# Fitting a helical minibinder to a phosphoribosyltransferase domain

This site poses a problem of mixed chemistry: a binder must cover aromatic and aliphatic side chains while satisfying the backbone groups and charges between them. The target is a phosphoribosyltransferase domain-containing protein from Chloroflexota, and the design is a 77-residue minibinder.

Target sequence: MKHVYLTWSELEELVSRLIFKLNTPYDLILAITRGGIIPGGMIAEALKMKEVLTAAVLFPEDPGQRSMLSWPRFLQFPADELLRGRKILVVDNLWYRGRTIMAVKGRIEIAGGYPELAVLHWKKASSIFSDDEPNYYAQITEDFIHYPWQRIDDSDYRVRIEPSYS

Starting binder: MVDDSELESLQRAIDFYAAVLASGSLSAEEAEEYMRRIDDPEIAERWERLVEQMNDEQVDAAIEALEEAIRRYRRRR

Backbone model:
Amino acid sequence: MKHVYLTWSELEELVSRLIFKLNTPYDLILAITRGGIIPGGMIAEALKMKEVLTAAVLFPEDPGQRSMLSWPRFLQFPADELLRGRKILVVDNLWYRGRTIMAVKGRIEIAGGYPELAVLHWKKASSIFSDDEPNYYAQITEDFIHYPWQRIDDSDYRVRIEPSYS
Amino acid sequence: MVDDSELESLQRAIDFYAAVLASGSLSAEEAEEYMRRIDDPEIAERWERLVEQMNDEQVDAAIEALEEAIRRYRRRR
Repeated sequence: MKHVYLTWSELEELVSRLIFKLNTPYDLILAITRGGIIPGGMIAEALKMKEVLTAAVLFPEDPGQRSMLSWPRFLQFPADELLRGRKILVVDNLWYRGRTIMAVKGRIEIAGGYPELAVLHWKKASSIFSDDEPNYYAQITEDFIHYPWQRIDDSDYRVRIEPSYS
Repeated sequence: MVDDSELESLQRAIDFYAAVLASGSLSAEEAEEYMRRIDDPEIAERWERLVEQMNDEQVDAAIEALEEAIRRYRRRR
């Protein structure tokens, strides 16, 4: 498996690519924590959007195939009234298996919102949703991506935190 | 190891979880029931215990069943 270490400049290029594809306007951005926070903020600034909300969904990690059967835990999610009737751009860094972003999409739809899904990277061959795809993506890849914000926090603090994908 | 009655219960849980992941295909009534249950810690705990008891063959079968259930709900659009 190839490992790719993105620079901040490369991240800006991917976000620009993504923005160019978007079917604007949107009423708000919903950034999936943690990986969607930085790209979601970058898109919000570029589109001059003030409403940025977050969603935190945890799929407990377990080595091997059992992780595919993890039950989602919604640690934090916006109230339905904030979503109802709104066109919402859902932002994450990566679609790996697709569970997190599809669960978020579904919960928005149940609240009466209209979600569109945007990711920087789509691991198309790794997705468990063979008939679904992000509405917008910057790049399809099967490489292991190291995002620039993931490297800053361990070089000066003697702790290396590996990315977690879902 | 999961017995036959637990496998039937597991299949219903897989169908419910697949509905979570494909929720854009749910009726309003289904969606309300699903949201009520997805945040229930007791259901999450039962599910986790069932998965913990599975052998490798049962895990593989459950993953295949989940993927098939997701495709089924998606086709309902």

Every structure and effect described here is computed, and none is measured. Target residues are labelled as such; all others belong to the binder.

## Round 1: S23V/M35L

Loop residue S23 hydrogen-bonds to the backbone of target G106, and M35 in helix 2 lies against target R107 and I110. Here's what the pair does to this binder: it raises predicted affinity, and becomes the current lead.

V23 covers target G106 and R107, while L35 keeps only R107. Nonpolar cover may suit this target helix better than a hydroxyl, though neither mutation is tested alone.

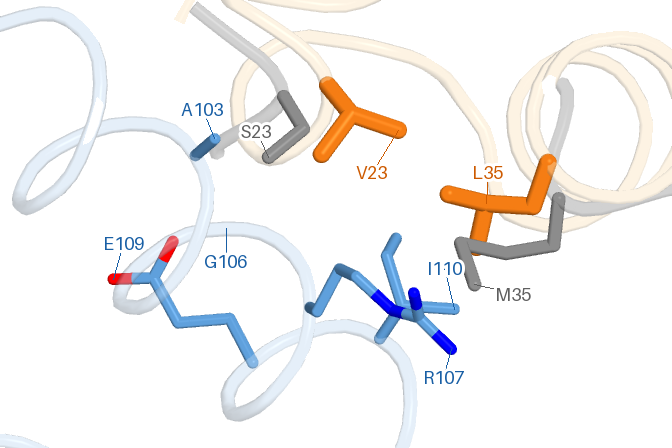
S23V/M35L beside target G106, R107 and I110, with old side chains gray, new ones orange and target residues blue. Throughout, dashed lines are the polar contacts of just the one model drawn; a bond that most other predictions lack is treated as absent in the text.

## Round 2: S5E/Y17Q/V23A/W47Y

Y17 in helix 1 touches target L69, W71 and P72 and hydrogen-bonds to target S70 and R99. W47 in helix 3 meets target L69 and W71, V23 covers target G106 and R107, and S5 has no steady partner. The variant's modelled grip is looser than before, so it is dropped.

Q17 retains only target P72, while Y47 preserves the tryptophan's contacts. The smaller side chains at 17 or 23 may be responsible.

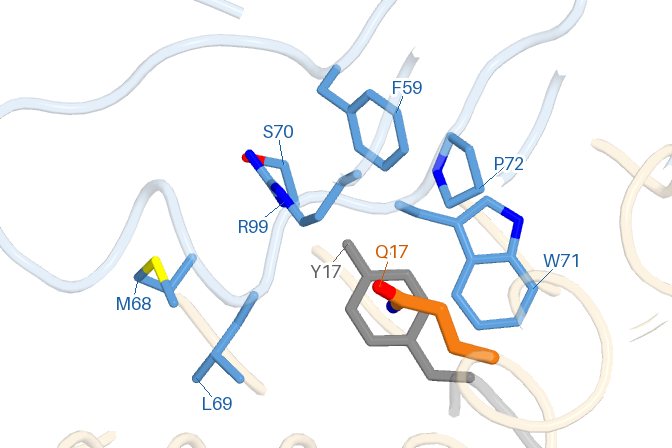
Y17Q near target L69, S70, W71, P72 and R99.

## Round 3: L21I/A31V/A44V

L21 in helix 1 rests on target F59 and R99, A31 in helix 2 on target I110, and A44 in helix 3 on target W71. The complex is predicted to bind far less tightly than the current lead, which stays.

No reliable pose emerges to explain this. Each new residue is beta-branched, which could strain the helices or crowd close contacts.

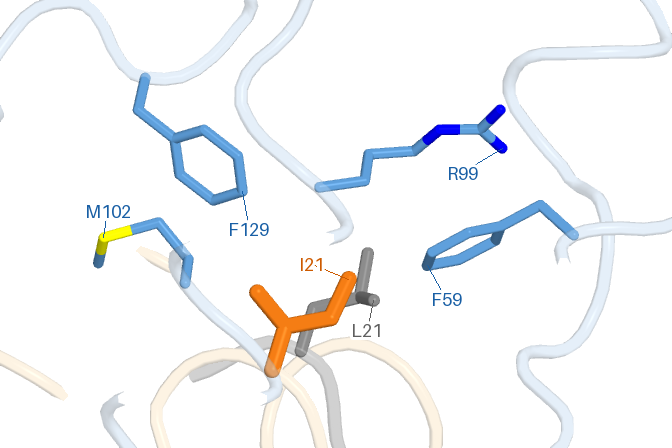
L21I near target F59, R99, M102 and F129.

## Round 4: Y17D/V23A/E48R

Y17 lies along target L69 to P72, V23 covers target G106 and R107, and E48 in helix 3 grazes target W71. These mutations sharply lower predicted affinity and are discarded.

The binder cannot be placed with confidence. Burying aspartate's charge among nonpolar groups is one plausible cost.

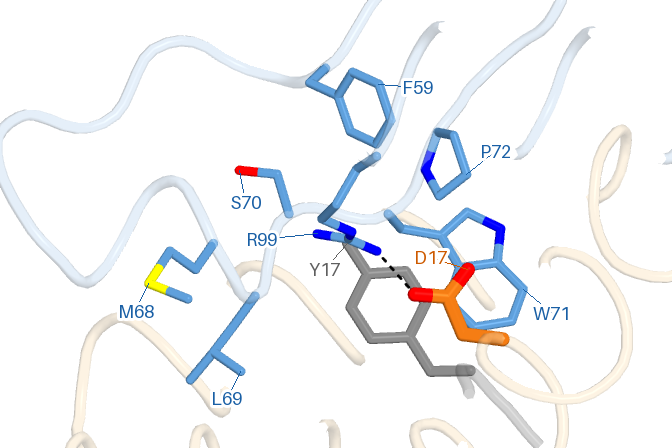
Y17D near target L69, W71, P72 and R99.

## Round 5: A13G/D39Q/E52A

A13 in helix 1 and D39 in helix 2 lack steady partners, and E52 in helix 3 brushes target R66. The variant's computed grip is tighter than before, and it takes the lead.

Q39 just reaches target F74, and A52 still brushes target R66. These faint contacts do not explain the gain.

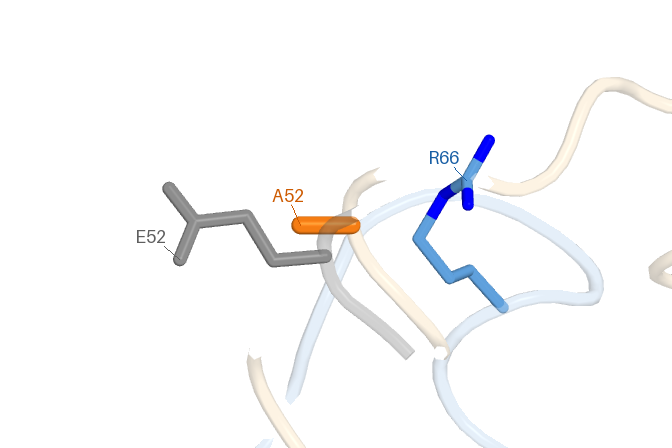
E52A beside target R66.

## Round 6: M54A/R71N

Loop residue M54 touches target L69 and hydrogen-bonds through its backbone to target R66; R71 in helix 4 skims target S130. The complex is expected to bind more tightly than the current lead, so both mutations carry forward.

A54 keeps the backbone bond. N71 hydrogen-bonds to the backbone of target I128 and S130 and to that serine's hydroxyl, while D56 gains a salt bridge to target R66. Either polar addition could contribute.

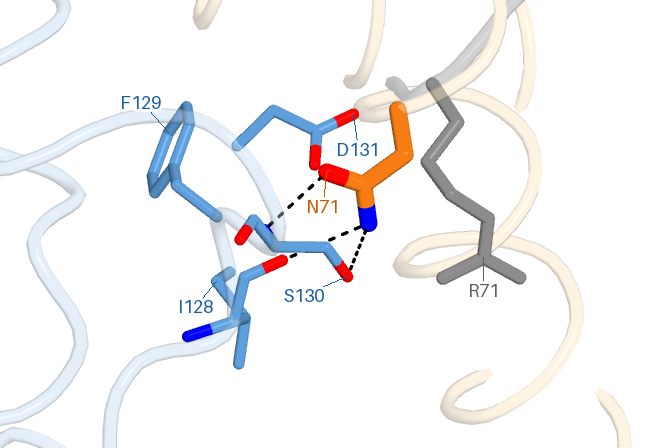
R71N beside target I128, F129, S130 and D131.

## Round 7: E67N/R75K

In helix 4, E67 leans on target I128 and R75 forms a salt bridge with target D131. Here's what the pair does: it greatly lowers predicted affinity, leaving the lead unchanged.

N67 scarcely reaches target I128, K75 has no steady partner, and N71 loses its bonds to the target backbone. The shorter side chains seem to loosen helix 4 from this loop.

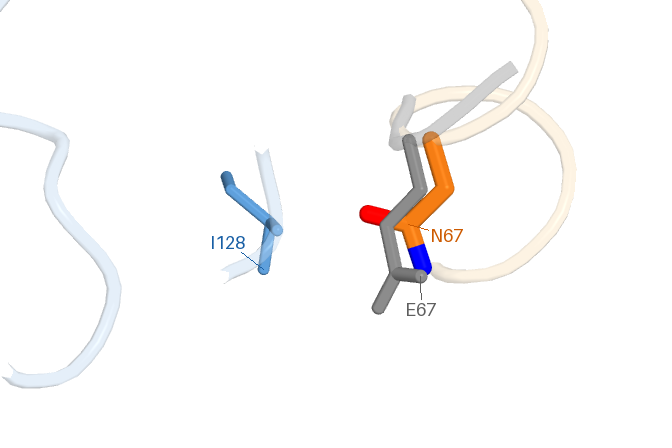
E67N beside target I128.

## Round 8: V23A/A31R/L35F/R74K

V23, A31 and L35 together cover target G106, R107 and I110. R74 in helix 4 touches target M102, sits near target K105 and pairs with target D132. The variant's modelled grip is far looser than before, and it is set aside.

K74 keeps only the salt bridge and A23 only target G106, while N71 loses its bonds to the target backbone. R31 and F35 both meet target I110, where their bulk may shift the binder.

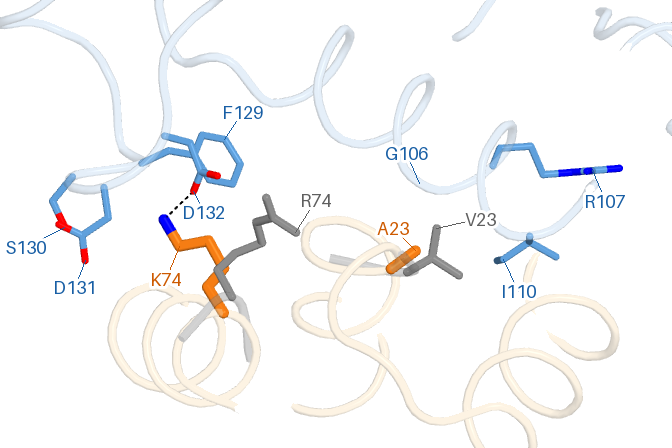
R74K and V23A with target G106, R107, I110 and D132.

## Round 9: A22L/E32Q/W47H/A62G

W47 lies against target L69 and W71 and bonds to the former's backbone; A62 in helix 4 also touches target L69. A22 in the loop and E32 in helix 2 lack steady contacts. The complex is predicted to bind more tightly than the current lead, and replaces it.

H47 keeps the backbone bond and adds a hydrogen bond to target W71, as does G13's backbone. I14 now reaches target L69, and L22 grazes target M102 and F129. Smaller residues at 47 and 62 may let helix 1 settle closer.

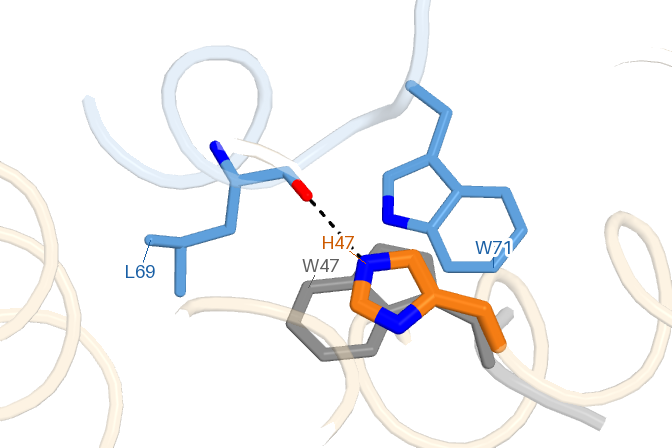
W47H beside target L69 and W71.

## Round 10: F16A/H47Y/E48R

F16 in helix 1 touches target W71, H47 hydrogen-bonds to target L69 and W71, and E48 to target S70 and W71. The mutations leave predicted affinity about unchanged and are not kept.

A16 and R48 make no steady contacts, and Y47 trades the bond to target W71 for packing against target L69. New hydrogen bonds from Y17 and I38 may compensate.

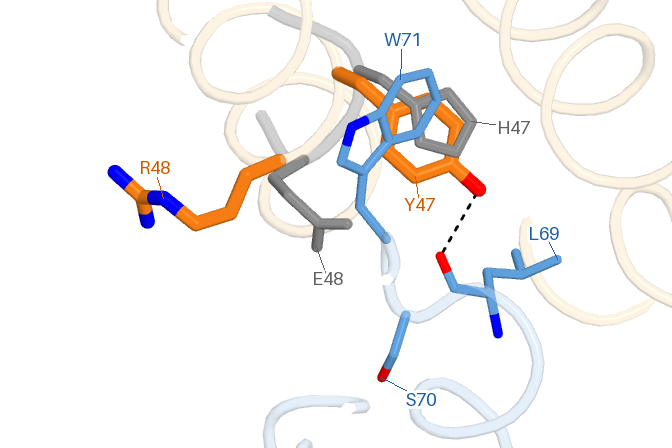
H47Y/E48R beside target L69, S70 and W71.

## Round 11: E48Y/L66R/R74L

E48 bonds to target S70 and W71, L66 in helix 4 brushes target M68 and I128, and R74 pairs with target D132. The variant's expected grip is far looser than before; the lead stands.

There is no trustworthy pose to inspect. Leucine cannot form the salt bridge, and R66 would bring charge to a nonpolar spot, so both are suspects.

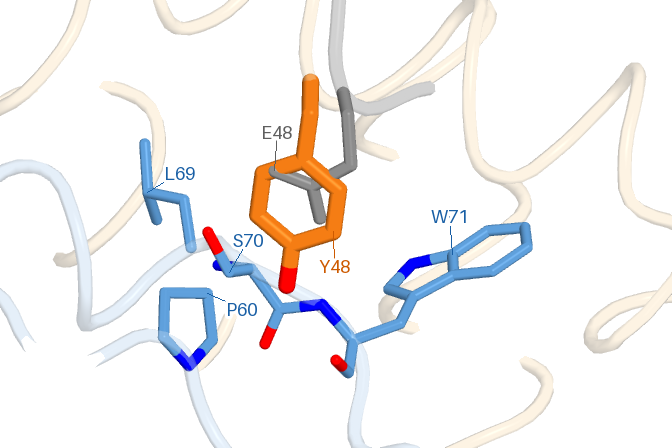
E48Y, laid onto the earlier design's pose, near target P60, L69, S70 and W71.

## Round 12: L26I/Q39E/I63A

Loop residue L26 skims target I110, Q39 touches target F74, and I63 in helix 4 spans target Q65, M68 and L69. The complex is computed to bind far less tightly than the current lead and is dropped.

E39 gains a salt bridge to target R107, but A63 reaches only target Q65. Lost nonpolar packing may outweigh the new charge pair.

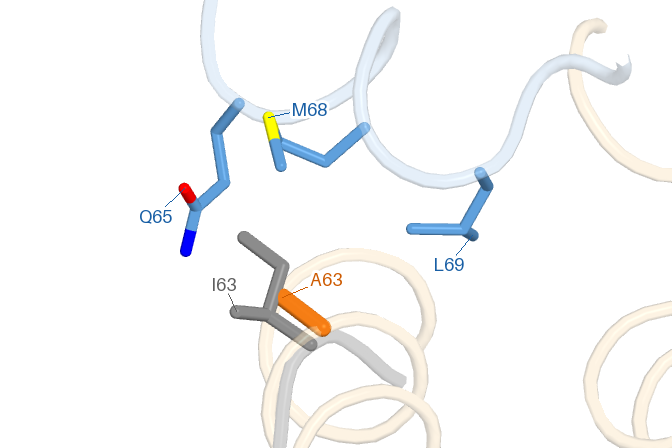
I63A beside target Q65, M68 and L69.

## Round 13: I38L/I63A

I38 in helix 2 rests on target W71 and P72, and I63 on target Q65, M68 and L69. Here's what this pair does: it lowers predicted affinity, so the lead stays.

L38 adds target F74, while A63 again loses target M68 and L69. The repeat suggests that position 63 needs bulk, though I63A is never isolated.

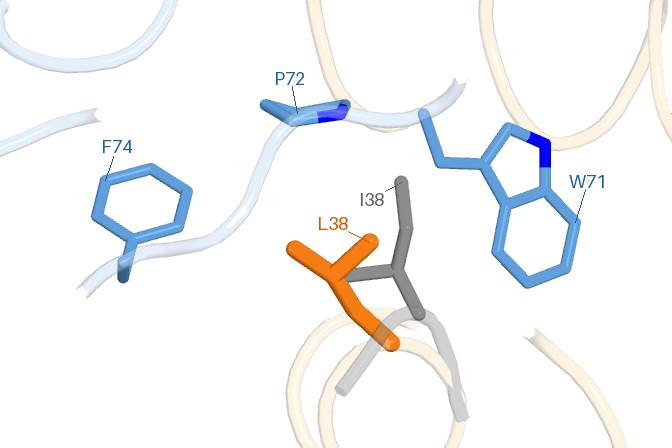
I38L beside target W71, P72 and F74.

## Round 14: V23A/R36E/H47Y

V23 now covers target G106 and I110, H47 bonds to target L69 and W71, and R36 in helix 2 has no steady partner. The variant's modelled grip is looser than before, and it is discarded.

A23 keeps both neighbours. Y47 lacks the hydrogen bond to target W71, I38 slips off target W71 and P72, and E48 loses its bond to target S70. Round 10 tolerates H47Y in other company, so tyrosine alone may not be the cause.

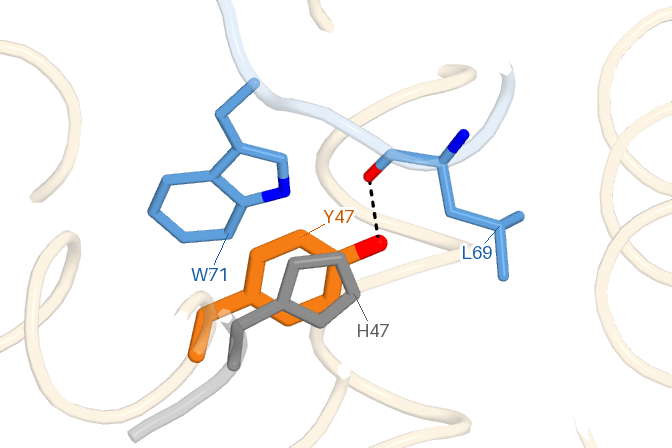
H47Y beside target L69 and W71.

## Round 15: Y17A/E67K/N71R

Y17 contacts target F59 and L69 through P72, with hydrogen bonds to target S70 and R99. E67 leans on target I128, and N71 now only skims target S130. The complex is predicted to bind more tightly than the current lead, and the mutations are kept.

A17 hardly reaches the target, while K67 and R71 keep their predecessors' contacts. V20 and I38 gain target F74 and L66 gains target M68, though I63 loses target L69. Repacking may repay the loss of the ring, but the credit cannot be divided.

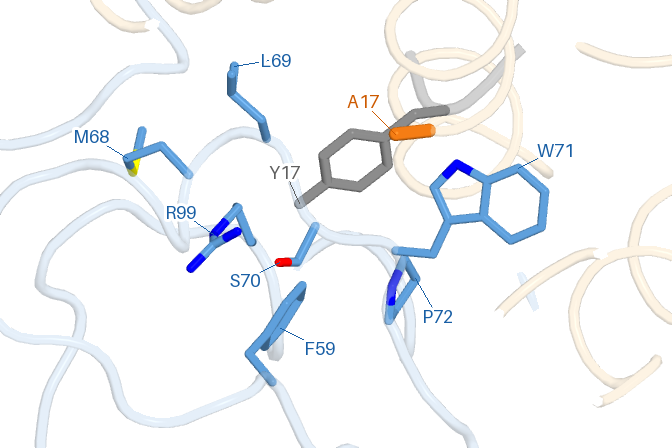
Y17A near target F59, L69, S70, W71, P72 and R99.

## What this target wants

The round 15 design is the best overall, with predicted binding far stronger than the start. It carries A13G/Y17A/A22L/S23V/E32Q/M35L/D39Q/W47H/E52A/M54A/A62G/E67K, with position 71 back to arginine.

Final binder: MVDDSELESLQRGIDFAAAVLLVGSLSAEEAQEYLRRIQDPEIAERHERLVAQANDEQVDAGIEALKEAIRRYRRRR

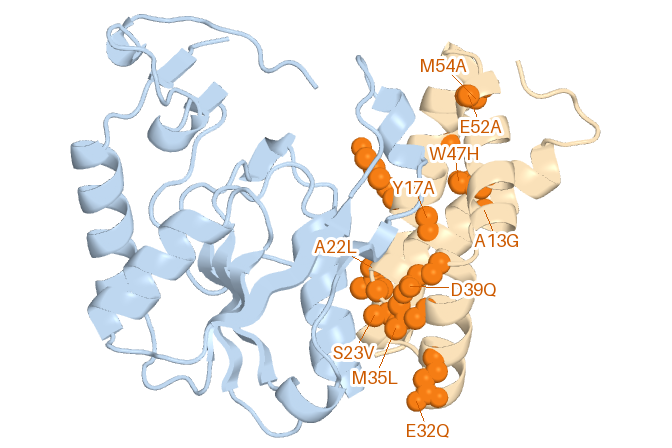
The final complex, with the target pale blue, the binder pale orange and side chains that differ from the start as orange spheres.

The predictions favor broad nonpolar cover: F16, I38, I43 and A44 around target W71; I14, V51, V59, I63 and L66 around target M68 and L69; and L21, L22 and I70 on target F129. Modest aliphatic residues (V23, A31, L35) suit the target helix from G106 to I110.

They also favor well-placed polar groups: histidine at 47 bonding to target L69 and W71, and arginine at 74 pairing with target D132. Position 67 appears to need length to reach target I128, with either charge accepted, while position 17 can do without its ring.

Variants fare worse in prediction when they carry alanine at 23 or 63, glutamine or aspartate at 17, a replacement for R74, or added beta-branching at 21, 31 and 44 together. Because mutations always arrive in groups, each of these cautions remains an inference.